# Reading a helical minibinder against an interleukin-1 receptor-like protein

A tyrosine stood out from a β-strand of the target, offering both an aromatic ring and a hydroxyl group, with a leucine and a phenylalanine nearby. The target was the interleukin-1 receptor type 2-like protein of Euacanthomorphacea, and its partner was a 69-residue minibinder built from two helices.

Target sequence: MKLTRVFTALGSFCFLLSPASTGSQEESPEIIGPDRIQLKARPGKRLVLHCKAYPKCEDDQTLIYWLVNGSFPEDTFTNGRVAETKESTSEGGTILQRSLVLKNVTSEDLRSTFICVVTNPVGIAQKHITLKATIRKRLTERHCSNKV

Starting binder sequence: MSLEEMERLLEAALQQAIDMTAELRAYHRYLMRMGPYEPAEKAFRLGEDWSERAGMFAEILAEVREEMQ

This is the structural model for those sequences.
Amino acid sequence: MKLTRVFTALGSFCFLLSPASTGSQEESPEIIGPDRIQLKARPGKRLVLHCKAYPKCEDDQTLIYWLVNGSFPEDTFTNGRVAETKESTSEGGTILQRSLVLKNVTSEDLRSTFICVVTNPVGIAQKHITLKATIRKRLTERHCSNKV
Amino acid sequence: MSLEEMERLLEAALQQAIDMTAELRAYHRYLMRMGPYEPAEKAFRLGEDWSERAGMFAEILAEVREEMQ
């Protein structure tokens, strides 16, 4: 048997099938919005981080999940303070989404990177979120308005 | 395309498939360890798809390397 013939056929098969799909293309997933953002957050308040993506492949082959500093949220925060919602679809199944809920923002969260990962058979997409503390401007007024 | 170019492309594709397999197997193990918060079937299936692809690339790469000798 000529191994060159088998090899050439396999190589041609992979080349032809990948670029010559029937006008319906499978691609790496696409996360909606910028891939790096910084959000304002108030310490001690609830915060929900959103991740929405076009799966760009056939049904049921796409995963969406969250990491915190490269680790799974439940491994980092064992008390349930930081937890994923269930994945869901919207707009007739064309958008996959999953959120991460911080019940209350801590100083550790302000030093963390929250990463949404979306994976399909073609590739991977990631969204990186960092937080910046928001401080209310009314501290001076509260101090000065200490009246009856 | 030359055998050397084909070898290079197959090496890259094989490495990507190995990395994807490892990541998806880690996520599957995590989901199984936490008790099914979400069904782990999708992570397992996707990891096995990438593993099968890695095996295919490794076999073709071995044939290319044999032809180069």

All structures and binding outcomes described here came from a predictive model, and none was measured. Each trial altered the template, meaning the best design up to that point. Target residues are marked as such, and all others belong to the binder.

## The second helix and the target's loops

Trial 1 put valine in place of Trp50, and predicted affinity decreased sharply. The tryptophan, on the second helix, had rested against Val122 in a target loop. With valine, the model could not place the binder reliably. A small branched side chain probably could not supply the reach and broad nonpolar surface of the indole ring.

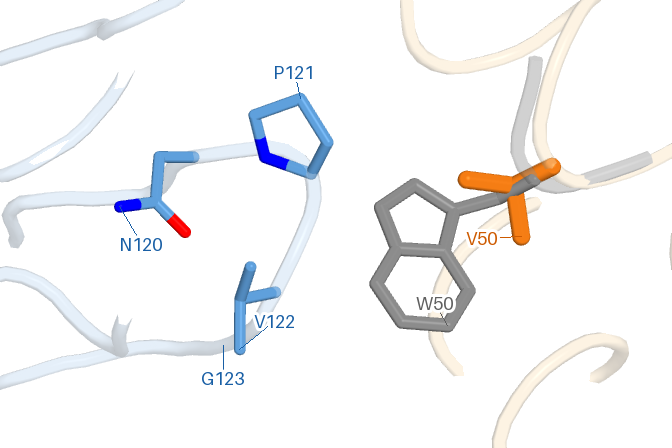
Valine in place of Trp50, overlaid on the template's pose near target Asn120 to Gly123, with the old side chain gray, the new one orange and target residues blue. Here and below, any dashes link polar atoms that lie close in one sampled model; a bond that most other predictions lack is treated as absent in the text.

Trial 2, with arginine in place of Glu38 on the same helix, gave a far poorer predicted binder. The glutamate had held no steady contact with the target, yet the variant had no dependable binding arrangement. The charge reversal may have mattered, but the contacts did not explain the loss.

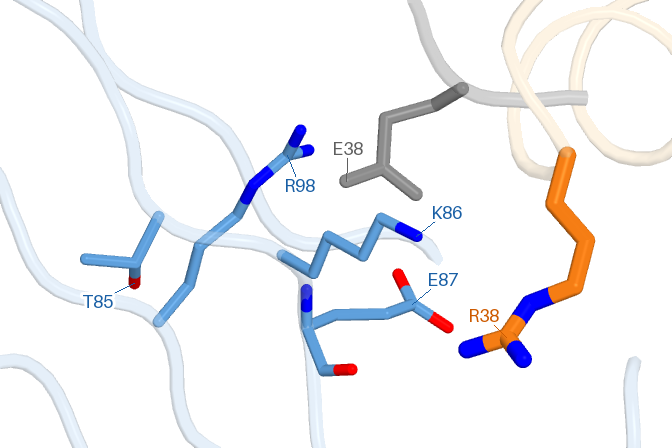
Arginine in place of Glu38, overlaid on the template's pose near target Lys86, Glu87 and Arg98.

## Around target Phe72 and Asp60

In trial 3, valine in place of Tyr30 was predicted to boost binding greatly. The tyrosine, on the first helix, had lain against target Phe72 and Glu74 and formed a hydrogen bond with the latter. Valine gave up that bond but touched both residues. Elsewhere, Leu9 and Leu10 met target Phe13 and Glu23 gained a hydrogen bond to target Tyr65, while Met6 left target Phe7. The smaller side chain may have let the whole helix settle more favorably. This variant became the template.

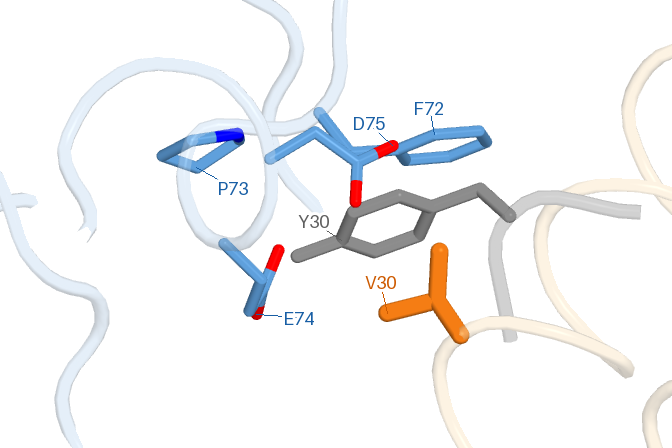
Valine in place of Tyr30, beside target Phe72, Pro73, Glu74 and Asp75.

Trial 4 introduced glutamate in place of Lys42, which was predicted to diminish binding severely. From the second helix, the lysine had formed a salt bridge with target Asp60 and hydrogen bonds to the backbone of target Asp60 and Thr62. The variant yielded no credible complex. Glutamate could not donate those bonds and was probably repelled by the aspartate, and the template kept its lysine.

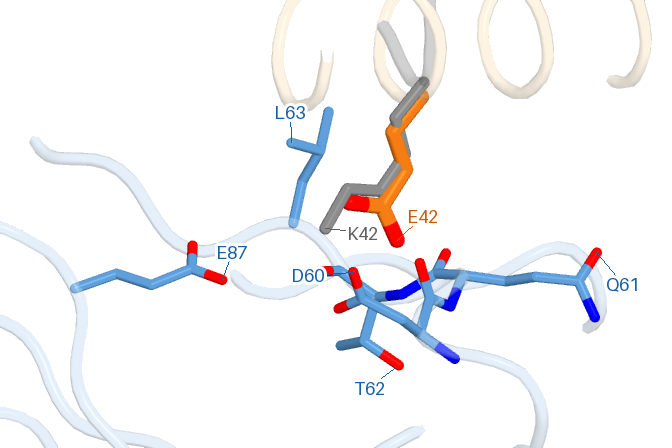
Glutamate in place of Lys42, overlaid on the template's pose near target Asp60, Gln61, Thr62 and Leu63.

## Along the faces of both helices

Trial 5 combined isoleucine in place of Leu46, glutamate in place of Asp49, isoleucine in place of Phe57 and serine in place of Glu63. Predicted affinity decreased steeply. The binder shifted, with position 46 trading target Leu63, Asn120 and Pro121 for target Gln61, and position 57 moving from target Leu16 to target Phe13. Position 49 lost its faint contact with target Pro121, and position 63 its salt bridge to target Arg5. Both altered packing and the lost charge pair were plausible causes, so no single change could be blamed.

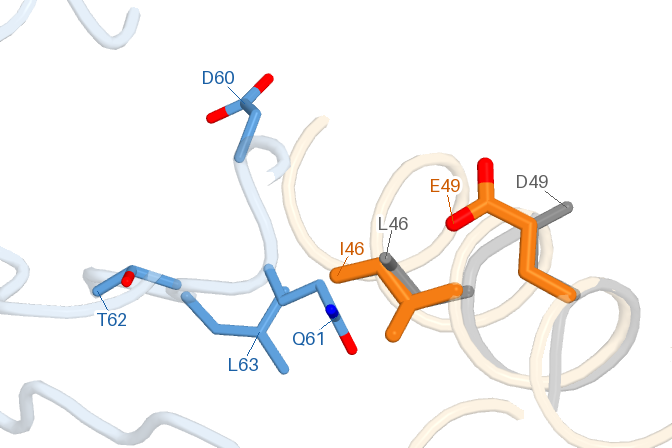
Isoleucine in place of Leu46 and glutamate in place of Asp49, near target Asp60 to Leu63, with the template overlaid on the new pose.

Trial 6 brought alanine in place of Leu24, methionine in place of both Arg45 and Phe57, and tyrosine in place of Glu67. The result was a much poorer predicted binder. Leu24 had touched target Tyr65 and Thr119, Phe57 target Leu16, and Glu67 target Val6, whereas Arg45 had lacked a steady partner. The variant's placement was uncertain. Reduced nonpolar contact may have contributed, although the changes could not be separated.

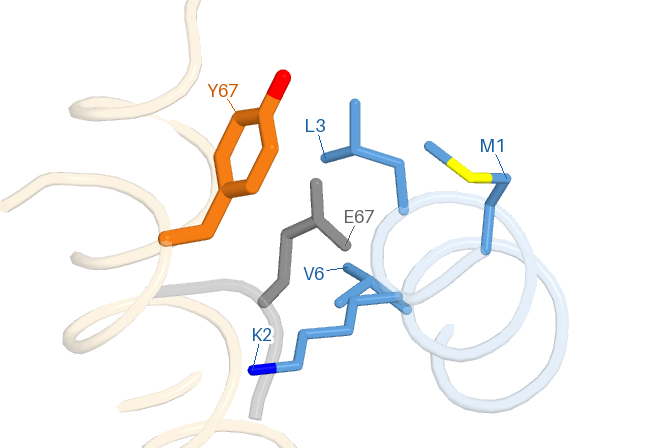
Tyrosine in place of Glu67, near target Met1, Lys2, Leu3 and Val6.

With tyrosine in place of Leu24 in trial 7, predicted affinity decreased. Where leucine had fitted against target Tyr65 and Thr119, tyrosine met target Leu63 and hydrogen-bonded to the backbone of target Gln61, with the binder lying differently. The larger, more polar ring apparently did not suit the original space.

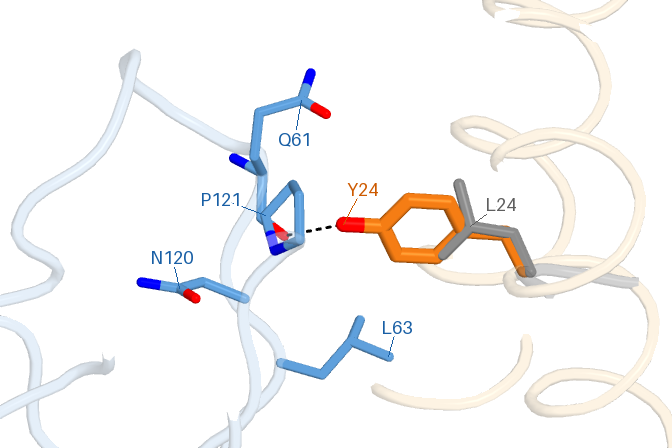
Tyrosine in place of Leu24, near target Gln61, Leu63, Asn120 and Pro121, with the template overlaid on the new pose.

Trial 8 carried glutamate in place of Ala12, lysine in place of Glu38, isoleucine in place of Phe57 and alanine in place of Glu67. Together they were predicted to diminish binding greatly. Ala12 had made no lasting contact and Glu38 had only grazed target Arg98, while Phe57 and Glu67 had leaned on target Leu16 and Val6, respectively. No trustworthy complex emerged. The positive charge at position 38 recalled trial 2, but its effect was not isolated here.

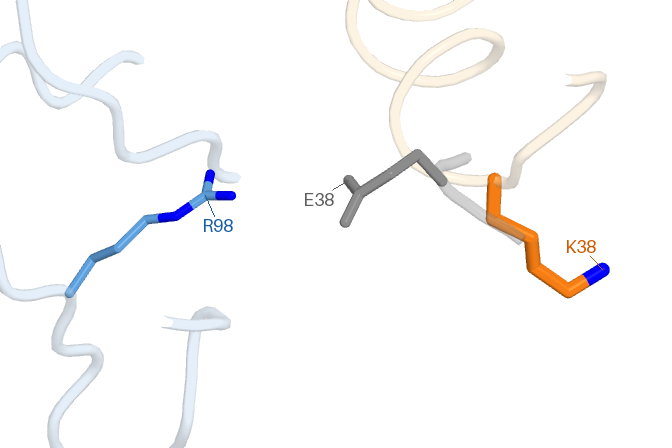
Lysine in place of Glu38, overlaid on the template's pose near target Arg98.

In trial 9, methionine in place of Ala13 left predicted affinity about the same. Alanine had just brushed target Leu17, whereas the longer methionine lay against both target Phe13 and Leu17. The added nonpolar contact brought no evident benefit, and the change was not kept.

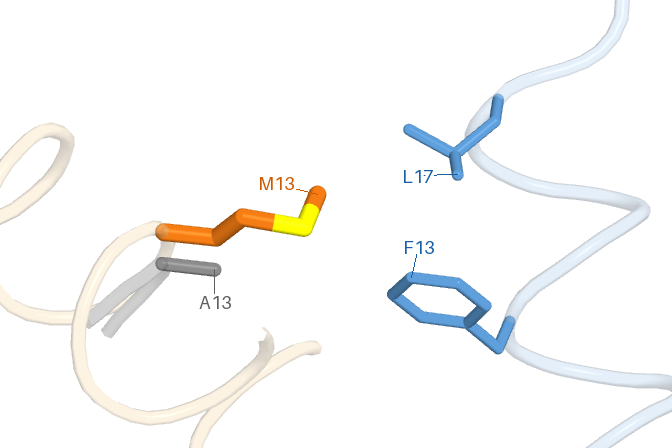
Methionine in place of Ala13, beside target Phe13 and Leu17.

Valine in place of Ala26, in trial 10, made a far poorer predicted binder. Alanine had sat directly against target Phe72, and with valine the model found no convincing arrangement. The branched side chain may have crowded the ring or weakened the first helix, since valine favors helices less than alanine does.

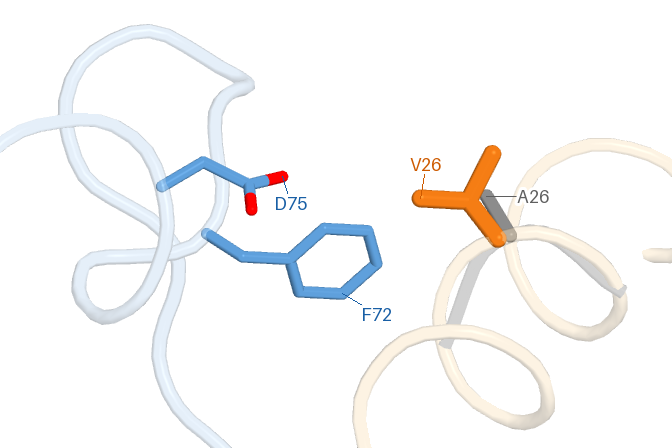
Valine in place of Ala26, overlaid on the template's pose near target Phe72 and Asp75.

## The target's strands and amino-terminal helix

Trial 11 joined alanine in place of Leu9, glutamine in place of Met20, lysine in place of Glu59 and alanine in place of Glu67. Predicted affinity increased, and all four changes entered the template. Gln20 preserved methionine's contacts with target Thr119 and Ile124, and its amide added hydrogen bonds to target Tyr65 and Thr119. Ala9 still touched target Phe13, Ala67 still touched target Val6, and position 59 remained without a steady partner. Trp50 exchanged a hydrogen bond to target Thr119 for one to the backbone of target Asn120. Pairing an amide with hydroxyl-bearing strand residues was an attractive explanation, but glutamine was never tested alone.

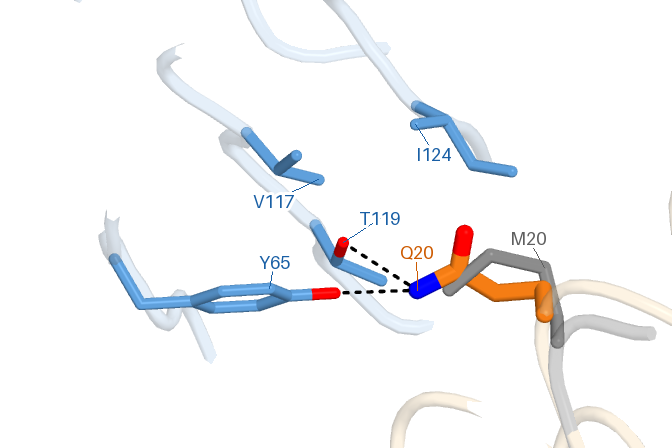
Glutamine in place of Met20, among target Tyr65, Val117, Thr119 and Ile124.

Trial 12 set lysine in place of Glu66 and was predicted to diminish binding strongly. Near the end of the second helix, glutamate had formed a salt bridge with Arg5 on the target's amino-terminal helix. Lysine found no steady partner, and Met1 and Met6 lost contact with target Phe13. Turning an attraction into a likely repulsion may have loosened this end of the interface.

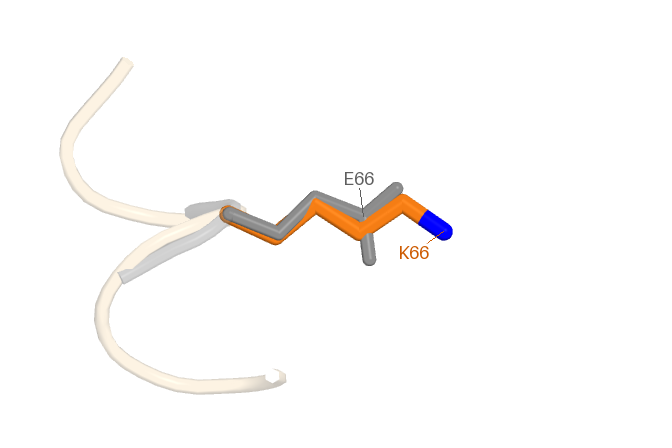
Lysine in place of Glu66, with the template overlaid on the new pose and no target residue close enough to be drawn.

Trial 13, with arginine in place of Pro39, produced a better predicted binder. Proline, early in the second helix, had made no steady contact. Arginine stretched along target Leu63 and Arg98, hydrogen-bonded to the backbone of target Ile64 and formed a salt bridge with target Glu87. These gains seemed to outweigh the like charge of target Arg98 and the loss of its hydrogen bond to the binder's Tyr27. The change was carried forward.

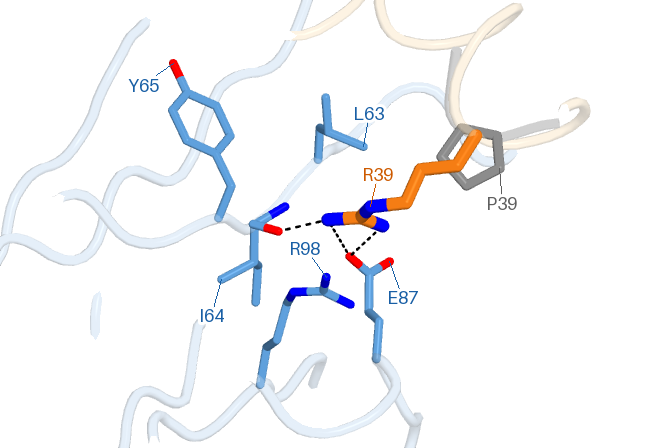
Arginine in place of Pro39, among target Leu63, Ile64, Glu87 and Arg98.

Trial 14 restored glutamate in place of Ala67, and predicted affinity was essentially unchanged. Alanine had touched target Arg5 and Val6, while glutamate touched only the valine and formed no salt bridge with the arginine. The position appeared to accept either residue, and alanine stayed.

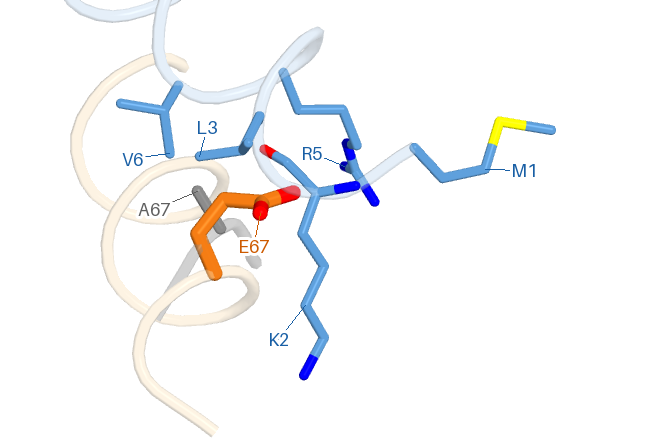
Glutamate in place of Ala67, near target Lys2, Arg5 and Val6.

## Around target Leu63 and Phe13

In trial 15, tyrosine in place of Lys42 was predicted to diminish binding. Tyrosine kept contact with target Leu63 and hydrogen-bonded to the backbone of target Gln61. It forfeited lysine's salt bridge to target Asp60, along with the backbone bonds to target Asp60 and Thr62. Taken with trial 4, this suggested that the loop preferred a positively charged hydrogen-bond donor.

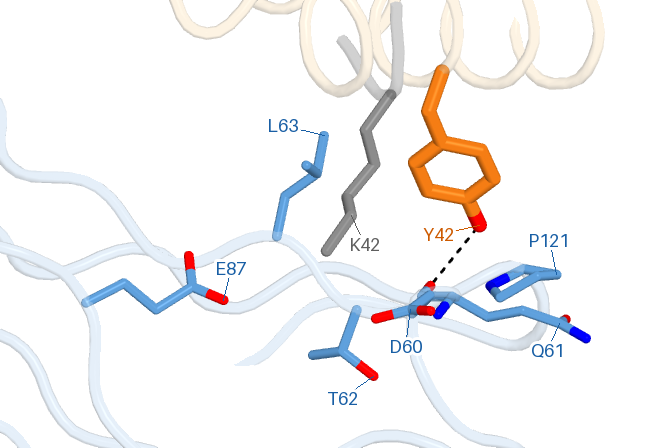
Tyrosine in place of Lys42, beside target Asp60, Gln61, Thr62 and Leu63.

Lysine in place of Arg39, in trial 16, gave a comparable predicted binder. Lysine also ran along target Leu63 and Arg98, but lacked the backbone bond to target Ile64 and paired with target Glu74 and Glu84 instead of target Glu87. With several acidic partners within reach, either long positive side chain apparently served. The template retained arginine.

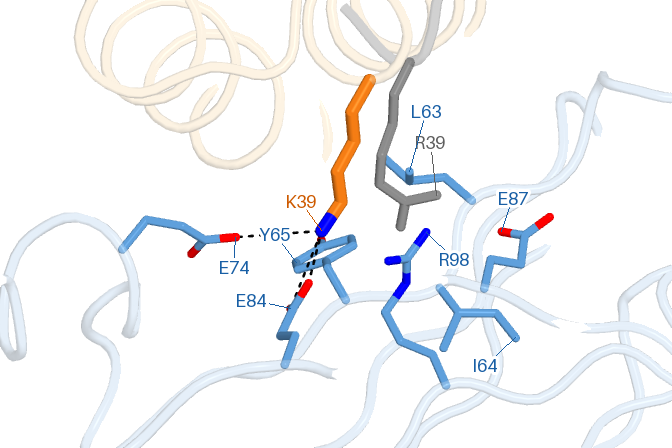
Lysine in place of Arg39, among target Leu63, Glu74, Glu84, Glu87 and Arg98.

Trial 17 put isoleucine in place of Leu10, and predicted affinity held roughly level. Both isomers rested on target Phe13, while contacts elsewhere were both gained and lost. The ring seemed indifferent to where this nonpolar neighbor branched, and leucine remained.

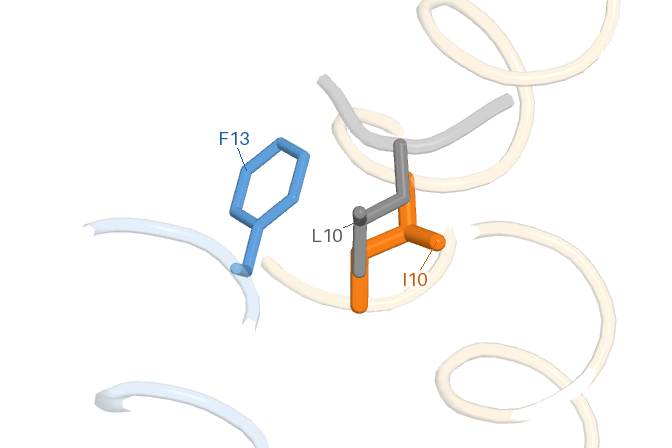
Isoleucine in place of Leu10, beside target Phe13.

With threonine in place of Tyr27 in trial 18, predicted affinity decreased greatly. From the first helix, the tyrosine had spanned target Leu63, Tyr65 and Phe72, and threonine reached only the latter two. Gln20 also lost its hydrogen bond to target Tyr65, and Gln16 its contact with target Ile124. The large ring probably both covered this patch and helped position the helix. The change was discarded.

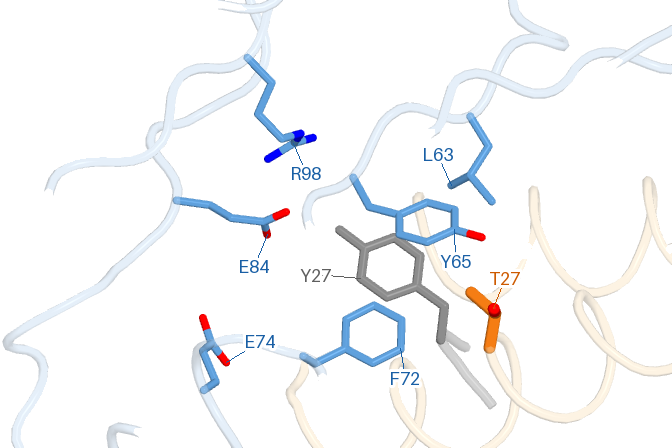
Threonine in place of Tyr27, near target Leu63, Tyr65 and Phe72.

## The interface as a whole

The best design was the template established in trial 13, a far better predicted binder than the starting sequence. It carried alanine in place of Leu9, glutamine in place of Met20, valine in place of Tyr30, arginine in place of Pro39, lysine in place of Glu59 and alanine in place of Glu67.

Final binder sequence: MSLEEMERALEAALQQAIDQTAELRAYHRVLMRMGPYERAEKAFRLGEDWSERAGMFAKILAEVREAMQ

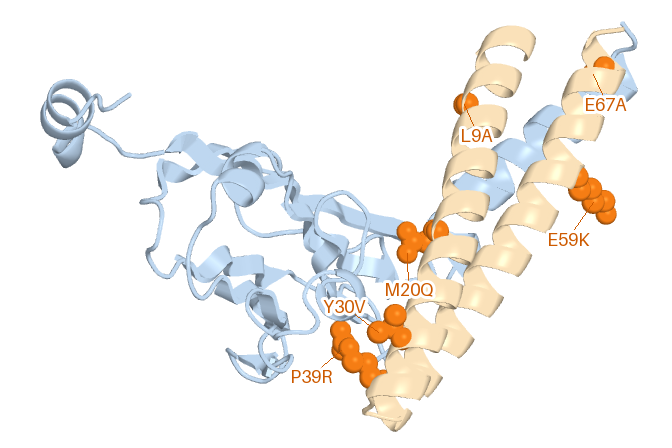
The whole final complex, with the target pale blue, the binder pale orange and the side chains that differ from the start shown as orange spheres.

The predictions favored large aromatic side chains at two binder positions: Tyr27 across target Leu63, Tyr65 and Phe72, and Trp50 against the target segment from Thr119 to Ile124. Beside target Phe72 they favored compact residues, alanine at 26 and valine at 30. Against target Tyr65, leucine was preferred to tyrosine at 24, and a hydrogen-bonding glutamine at 20 belonged to a favorable set of changes.

Around this core, the predictions favored complementary charges: Lys42 for target Asp60, arginine or lysine at 39 for the target's nearby glutamates, and Glu66 near target Arg5. Positions 10, 13 and 67 tolerated the single changes tried, without predicted gain. The changes to avoid, on this computed evidence, were shrinking Tyr27 or Trp50, enlarging Leu24 or Ala26, removing the positive charge of Lys42, and reversing the charge of Glu38 or Glu66.